Mutating an antibody Fv against a UPF0235 protein

The target was UPF0235 protein DCR14_18880 from Acidimicrobiales.

Target sequence: MGSTLGPIVVADGANCRVRVRVQPGARRSEVMGVHGDELRVRIASPPVDGRANDALCAFLASVLGVKSREVEVVGGHVSRSKVLRVGASVERVCASLASWIGPDGRSGR

Starting Fv (sequential numbering per chain; H: heavy, L: light, unprefixed residues belong to the target): VH: QVQLQQSGPGLVKPSGTLSLTCAVSGASSEIPYYLSWVRQSPGRGLEWIGGIINDGRTFYSPSLKSRVTMSVDQPKNQFSLHLTSVTAADTAVYYCARKEGIYDYWGQGTLVTVSS VL: DIQLTQSPSSLSVSVGDRVTITCRASQAIYFFLAWYQQKPGKAPKLLLYAASSKPSGVPSRFSGSGSGTDFTLTISSLQPEDFATYYCQHLYYRWFFGGGTKVEIK

In silico complex, binder last:
């Protein structure tokens, strides 16, 4: 098994957990990069917890190439710092994120 | 079903501009995704030209950065590639490819010949 | 920039042969390496990601190994449909391709 990109993506059996910091109320959903031990994500949704969490899961499912039901918030439901469970291996999740993040953990903007 | 349909002229004069489009169907234009342009010539194999997220953020190959622009008409899910000041070395088959997780969906390819 | 060096550039082999192709990165890329198969007139097809992980539908005869800088693709018993060109790719937001390895019938 390959190693994670640090503590951001960690194994959870055959699946994984991903630490995410969410900025709701954005015009567009986008991956902003890595900061500390969290993946930073903007979400095009009002800062209403239920809707923002649904939008986050749908967006990351598209980024990761998995079905929406395979991404769920398992920690930090009312916090900007969230933990998601993803129905894919650490290797698959890390490889999927590579297209969105430069080698130094920043988006290329 | 996600499908990528390429279009654009197959013949470009030297010093002119190569212009191609890639129309993506079967996907929401509202959810961000990554699209790459890749070319392949007999002497150079596969070469990444650049990529664009459907919200307009671009990434260009350093060797082509001065001559390439990419753009998107997001409501139409339609992407454009422009390569300026072309020479015979730019003759290649050009592909667009959509990245979804680890999987790629590729366009059919467009042979572009640079000739007078 | 990261450069990927594949070897050999071509192989002349028979059905049933064990095939080994190598890819060396100019600097450590950990497990961020993919392998692609391309047949003439077709777009490349993903075979392996994260050095050794196999997407659904890829036959068991394909396997990968390596981490850091040295990576290997192995076909344990070549089949007629495996005659193709194989590319390694470093899978970050920028796509870096190896020069390719053409696997031809002997």
């Amino acid at each position: 098994m390959g190693s994670t990109l640090g503590p951001i993506v960690v194994a959870d059996g055959a699946n994984c957990r991903v630490r995410v910091r969410v900025q709701p109320g954005a015009r567009r959903s986008e991956v902003m990069g890595v900061h500390g031990d969290e993946l930073r994500v903007r979400i095009a949704s009002p800062p209403v917890d239920g809707r923002a969490n649904d939008a986050l899961c749908a967006f990351l499912a598209s980024v990761l190439g998995v079905k929406s039901r395979e991404v769920e918030v398992v920690g930090g439901h009312v916090s900007r710092s969230k933990v998601l469970r993803v129905g894919a291996s650490v290797e698959r999740v890390c490889a999927s994120l590579a297209s969105w993040i430069g080698p130094d953990g920043r988006s290329g903007r | 079903q996600v499908q990528l349909q390429q279009s654009g002229p197959g013949l470009v004069k030297p010093s002119g501009t190569l212009s191609l489009t890639c129309a993506v169907s079967g996907a929401s234009s509202e959810i961000p995704y990554y699209l790459s342009w890749v070319r392949q010539s007999p002497g150079r194999g596969l070469e990444w030209i650049g990529g664009i997220i459907n919200d307009g953020r671009t990434f260009y190959s350093p060797s082509l950065k001065s001559r390439v622009t990419m753009s998107v008409d997001q409501p139409k899910n339609q992407f454009s590639l422009h390569l300026t000041s072309v020479t015979a070395a730019d003759t290649a088959v050009y592909y667009c490819a959509r990245k979804e997780g680890i999987y790629d969906y590729w366009g059919q390819g467009t042979l572009v010949t640079v000739s007078s | 920039d990261i450069q990927l060096t594949q070897s050999p550039s071509s192989l002349s082999v028979s059905v049933g042969d064990r095939v080994t192709i190598t890819c060396r990165a100019s600097q450590a890329i950990y497990f961020f390496l993919a392998w692609y198969q391309q047949k003439p007139g077709k777009a490349p097809k993903l075979l392996l990601y994260a050095a050794s992980s196999k997407p659904s539908g890829v036959p068991s005869r394909f396997s990968g190994s390596g981490s850091g800088t040295d990576f290997t693709l192995t076909i344990s018993s070549l089949q007629p449909e495996d005659f193709a060109t194989y590319y390694c790719q470093h899978l970050y937001y920028r796509w870096f391709f190896g020069g390719g390895t053409k696997v031809e019938i002997k």

All structures and effects on binding are a model's predictions, not measurements.

Predicted affinity for the H:I53V, H:F59W, L:L91H variant fell sharply. In the starting baseline, H:Ile53 and H:Phe59 of CDR-H2 lay against Trp100 and Gly108 respectively, while L:Leu91 grazed Ala95 and Ala98. The variant could not be placed reliably, and no single mutation could be blamed.

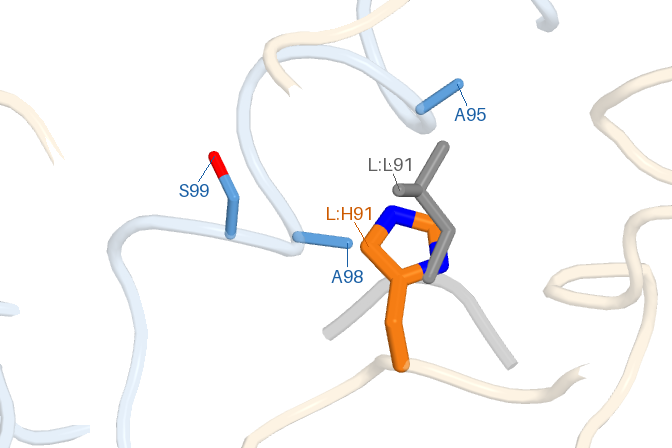
L:L91H near Ala95, Ala98 and Ser99, with the old side chain gray, the new orange and target residues blue. Each close-up shows one of several predicted models, with close polar atoms joined by dashes; some don't hold up in repeat predictions, and the text doesn't count them.

Where H:I53T was made alone, modelled affinity dropped steeply, leaving no dependable pose. Threonine is smaller and more polar than isoleucine, so it probably made a poorer partner for the Trp100 ring.

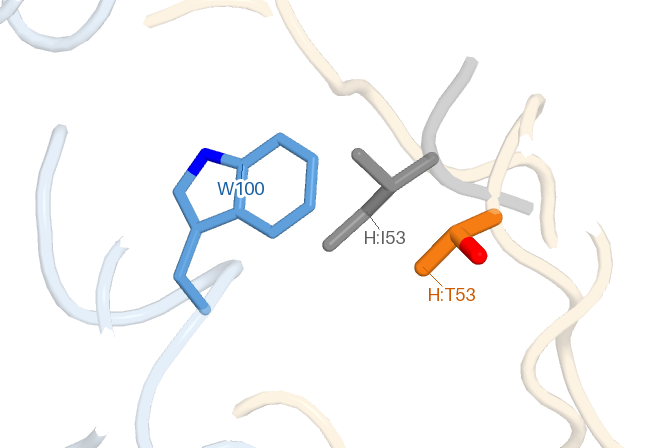
H:I53T beside Trp100.

The computed verdict on H:I53K was much weaker binding, again without a credible complex. Lysine has ample length but is flexible and charged, suggesting that the Trp100 contact favored a compact hydrophobic group.

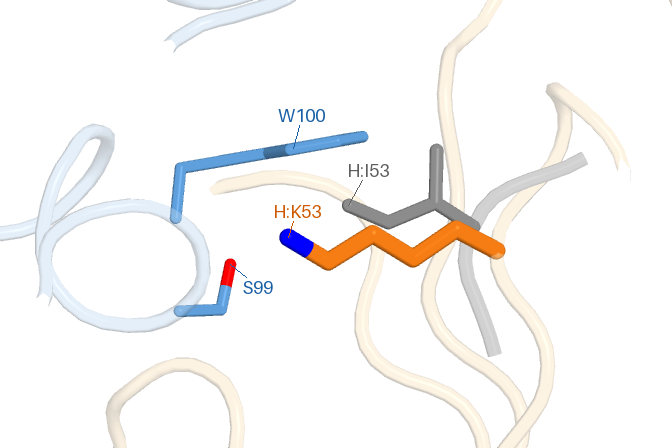
H:I53K beside Ser99 and Trp100.

Predicted affinity for the H:G101E, L:S53K, L:Y92I variant went far down, and its placement was uncertain. H:Gly101 in CDR-H3 had hydrogen-bonded to Val63, backbone to backbone, a close approach that may have left no room for glutamate. However, L:Tyr92's contact with Gly102 and Pro103 and L:Ser53's faint one with Glu91 were also at stake.

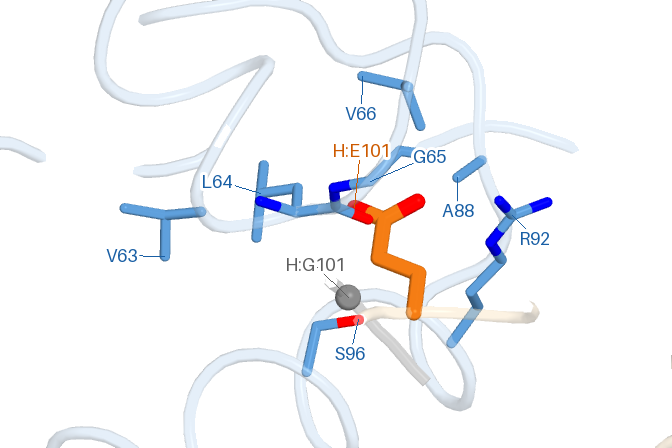
H:G101E near Val63, Leu64 and Ser96, overlaid on the baseline pose.

With H:K99Y, L:A50N and L:L91T, expected affinity declined heavily, and no convincing pose emerged. H:Lys99 had rested on Ser99, L:Ala50 had brushed Glu91, and L:Leu91 had skimmed Ala95 and Ala98. All three faced one helix, which perhaps tolerated the added bulk or polarity poorly.

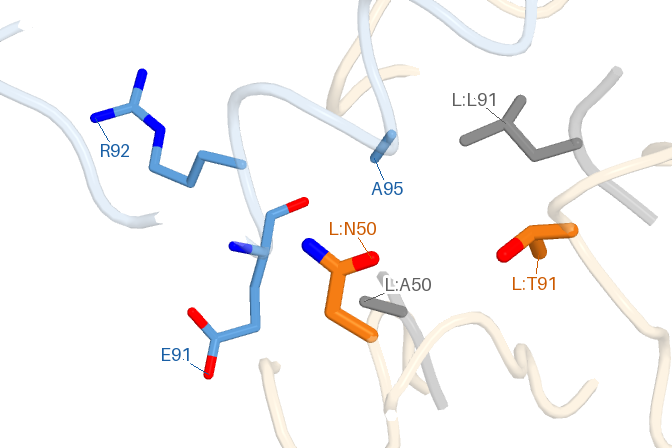
L:A50N and L:L91T near Glu91, Arg92 and Ala95.

The modelled verdict on H:E30F was greatly reduced binding, with no settled pose. H:Glu30 in CDR-H1 had only grazed Arg28. An attraction between opposite charges may have been lost, but so slight a contact hardly explained the drop.

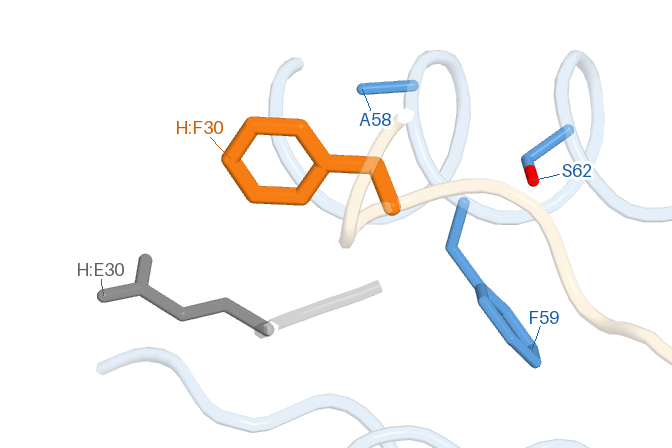
H:E30F near Ala58, Phe59 and Ser62, overlaid on the baseline pose.

Predicted affinity for the L:Y49E variant plunged. The framework residue L:Tyr49 had lain against Arg92. Glutamate could in principle form a salt bridge there, but no reliable complex appeared, so the ring's broad surface probably mattered more than a complementary charge.

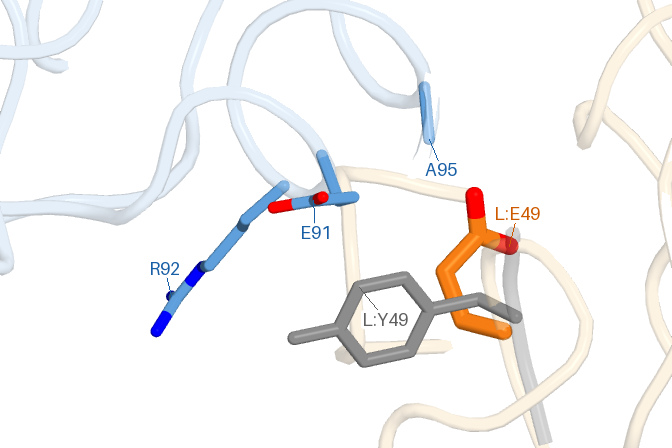
L:Y49E near Glu91, Arg92 and Ala95, overlaid on the baseline pose.

Where H:P32T, H:K99R and H:G101V were made, computed affinity fell a long way and the pose became doubtful. H:Pro32 had touched Ser29, Phe59 and Trp100, H:Lys99 had met Ser99, and H:Gly101 had bonded to Val63. Crowding in CDR-H3 or poorer hydrophobic packing in CDR-H1 could each have contributed.

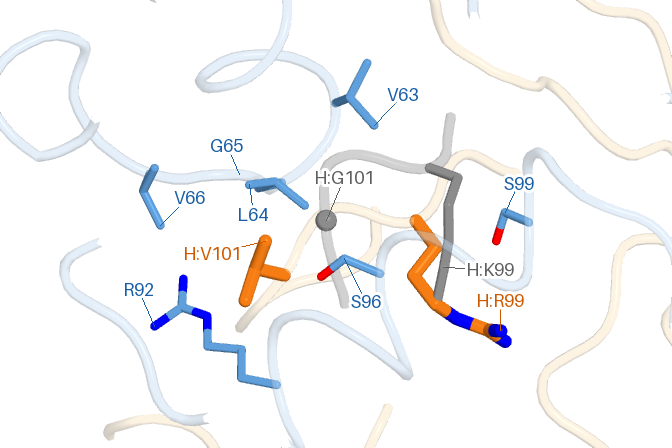
H:G101V and H:K99R near Val63, Ser96 and Ser99, overlaid on the baseline pose.

The predicted verdict on H:R57Y, H:R98K and L:F32L was far weaker binding, without a trustworthy pose. The variant removed a like-charge pairing between H:Arg57 and Arg109, but also the L:Phe32 ring that covered Cys94 and Ala98. H:Arg98 had scarcely reached Ser62. The lost ring was a plausible but unproven cause.

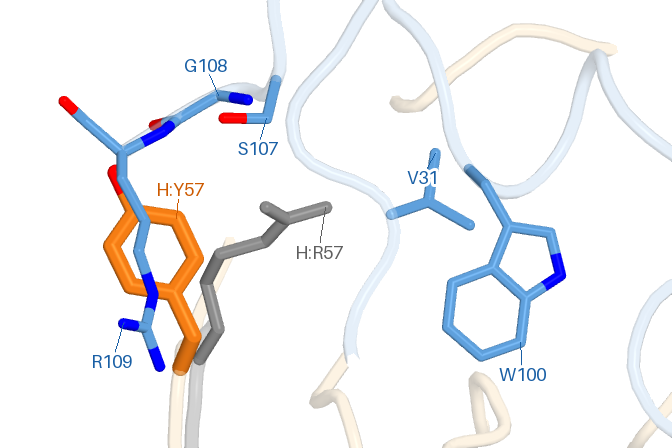
H:R57Y near Trp100, Gly108 and Arg109, overlaid on the baseline pose.

Predicted affinity for the L:Y93G variant rose sharply, and it became the baseline. This CDR-L3 position kept its backbone hydrogen bond to Ala98, which needed no side chain. Its neighbors gained packing: L:Phe31 on Glu91, L:Leu91 on Ser99 and L:Tyr92 on Ile101. Shedding the ring, or gaining glycine's backbone freedom, probably let the loop settle better against the helix.

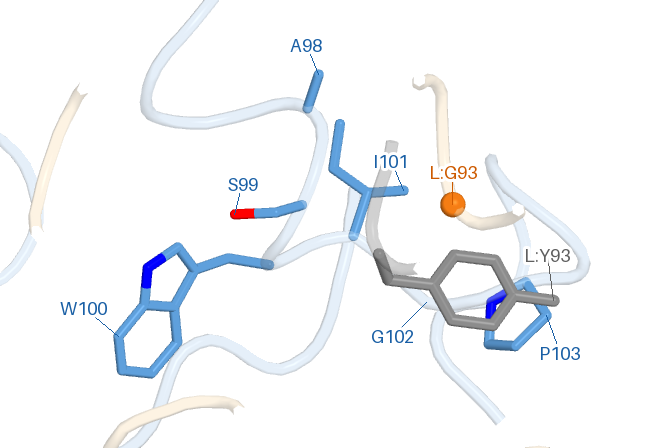
L:Y93G beside the stretch from Ala98 to Pro103.

Where H:G101F, L:F32Y and L:Y92N were added, modelled affinity sank far below the new baseline, with no dependable pose. The mutations put a ring at the backbone contact with Val63, added a hydroxyl by Cys94 and Ala98, and removed the ring lying on Met1, Leu5 and Ile101. Any could have hurt.

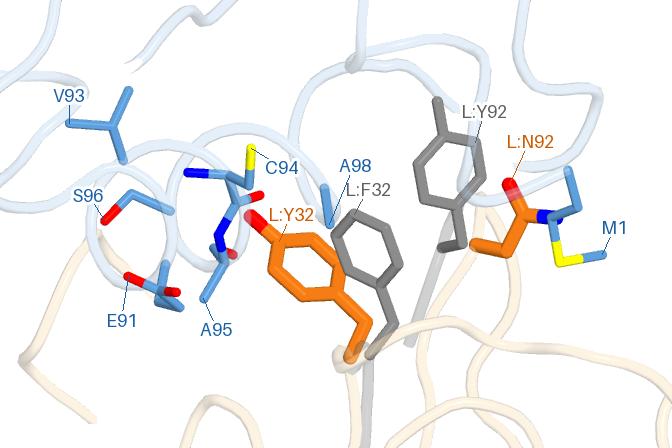
L:F32Y and L:Y92N near Met1, Cys94 and Ala98, overlaid on the baseline pose.

The computed verdict on H:N54D, H:R57I and L:Y92R was much poorer binding, with placement again uncertain. H:Asn54 had merely brushed Arg28, but in this baseline H:Arg57 formed a salt bridge with target Glu30. Isoleucine could not keep it, and L:Arg92 brought charge to the hydrophobic Met1, Leu5 and Ile101, giving two likely costs.

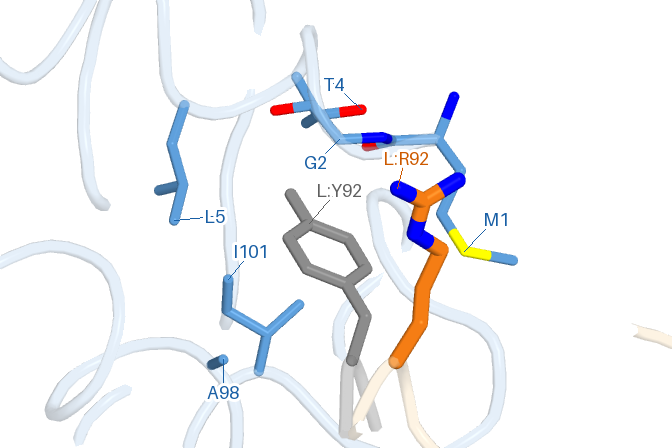
L:Y92R near Met1, Leu5 and Ile101, overlaid on the baseline pose.

Predicted affinity for the H:P32A, L:Y30E, L:Y92F variant went up, making it the baseline. L:Tyr30 had only skimmed Gly2 and Ser3, whereas L:Glu30 lay against Ser3 and hydrogen-bonded to the Thr4 backbone. L:Phe92 kept Ile101 and exchanged Met1 and Leu5 for Thr4, Ala98, Gly102 and Pro103. H:Ala32 retained only Trp100 from the proline's contacts, and L:Phe31 lost Glu91. The new bond and reseated ring may have outweighed those losses, though no mutation was tested alone.

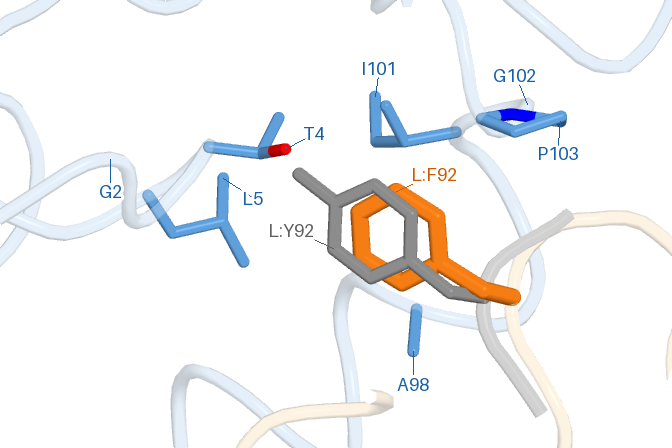
L:Y92F among Thr4, Ala98, Ile101, Gly102 and Pro103.

With H:S28D, H:Y34L and L:F31I, expected affinity was roughly preserved, and the baseline stood. H:Asp28, like the serine, made no lasting contact. H:Leu34 kept Trp100 but lost Ser99, and L:Ile31 met Glu91 instead of Cys94. L:Glu30 left Ser3 and Thr4 to bond with the Gly2 backbone, L:Phe32 lost Ala98, and both L:Phe32 and L:Phe92 gained Met1. These exchanges apparently balanced out.

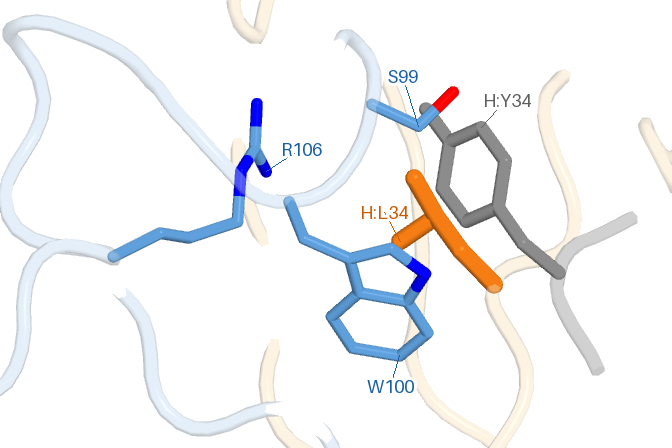
H:Y34L near Ser99, Trp100 and Arg106.

The predicted verdict on H:E30D, H:I53L and H:N54S was improved binding, and all three were kept. None of the replaced residues had a persistent contact in the baseline. Now H:Leu53 packed against Ser99 and Trp100, consistent with a hydrophobic preference there, while H:Asp30 grazed Ser62 and H:Ser54 grazed Trp100. The pose shifted: H:Ala32 gained a backbone hydrogen bond to Ser62 and packing on Ser62 and Val63, while the H:Arg57 salt bridge and the H:Gly101 bond to Val63 disappeared. The gain could not be assigned to one mutation.

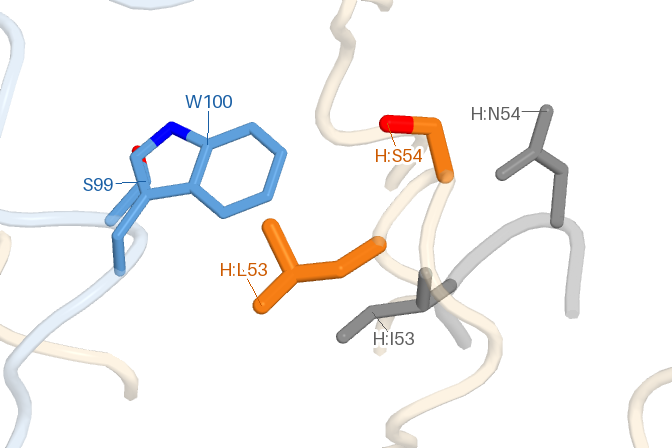
H:I53L and H:N54S beside Ser99 and Trp100.

That variant was the best overall, with a confidently modelled interface and far stronger predicted binding than the start. It carried H:E30D, H:P32A, H:I53L, H:N54S, L:Y30E, L:Y92F and L:Y93G.

Final Fv: VH: QVQLQQSGPGLVKPSGTLSLTCAVSGASSDIAYYLSWVRQSPGRGLEWIGGILSDGRTFYSPSLKSRVTMSVDQPKNQFSLHLTSVTAADTAVYYCARKEGIYDYWGQGTLVTVSS VL: DIQLTQSPSSLSVSVGDRVTITCRASQAIEFFLAWYQQKPGKAPKLLLYAASSKPSGVPSRFSGSGSGTDFTLTISSLQPEDFATYYCQHLFGRWFFGGGTKVEIK

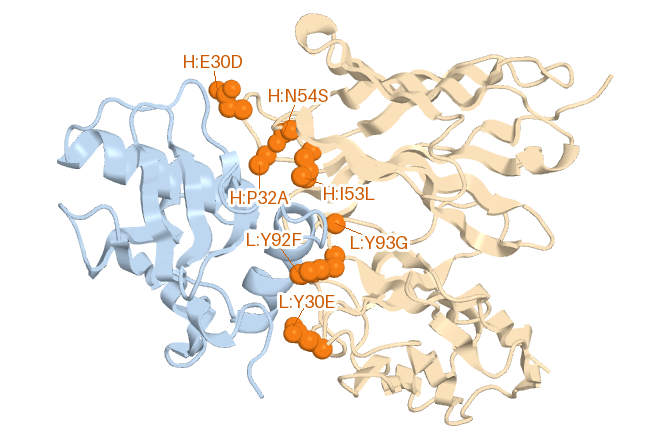
The final complex, with the target pale blue, the binder pale orange and mutated side chains as orange spheres.

The predictions favored a binder that covered the helix from Glu91 to Ile101 with hydrophobic and aromatic side chains: leucine at H:53 for Ser99 and Trp100, tyrosines at L:49 and H:103 for Arg92, phenylalanine at L:32 and leucine at L:91 around Ala98, and phenylalanine at L:92 for the helix end. The clearest single lesson was glycine at L:93, which kept the Ala98 backbone bond without the bulk. Around that core, the best design placed L:Glu30 at Thr4, a small H:Ala32 at Ser62 and Val63, and H:Arg57 against the Val31 and Trp100 backbones.

The predictions argued against threonine or lysine at H:53, glutamate at L:49 and phenylalanine at H:30. They also disfavored enlarging H:Gly101 or giving up the rings at L:32 and L:92, though that evidence came only from combined mutations.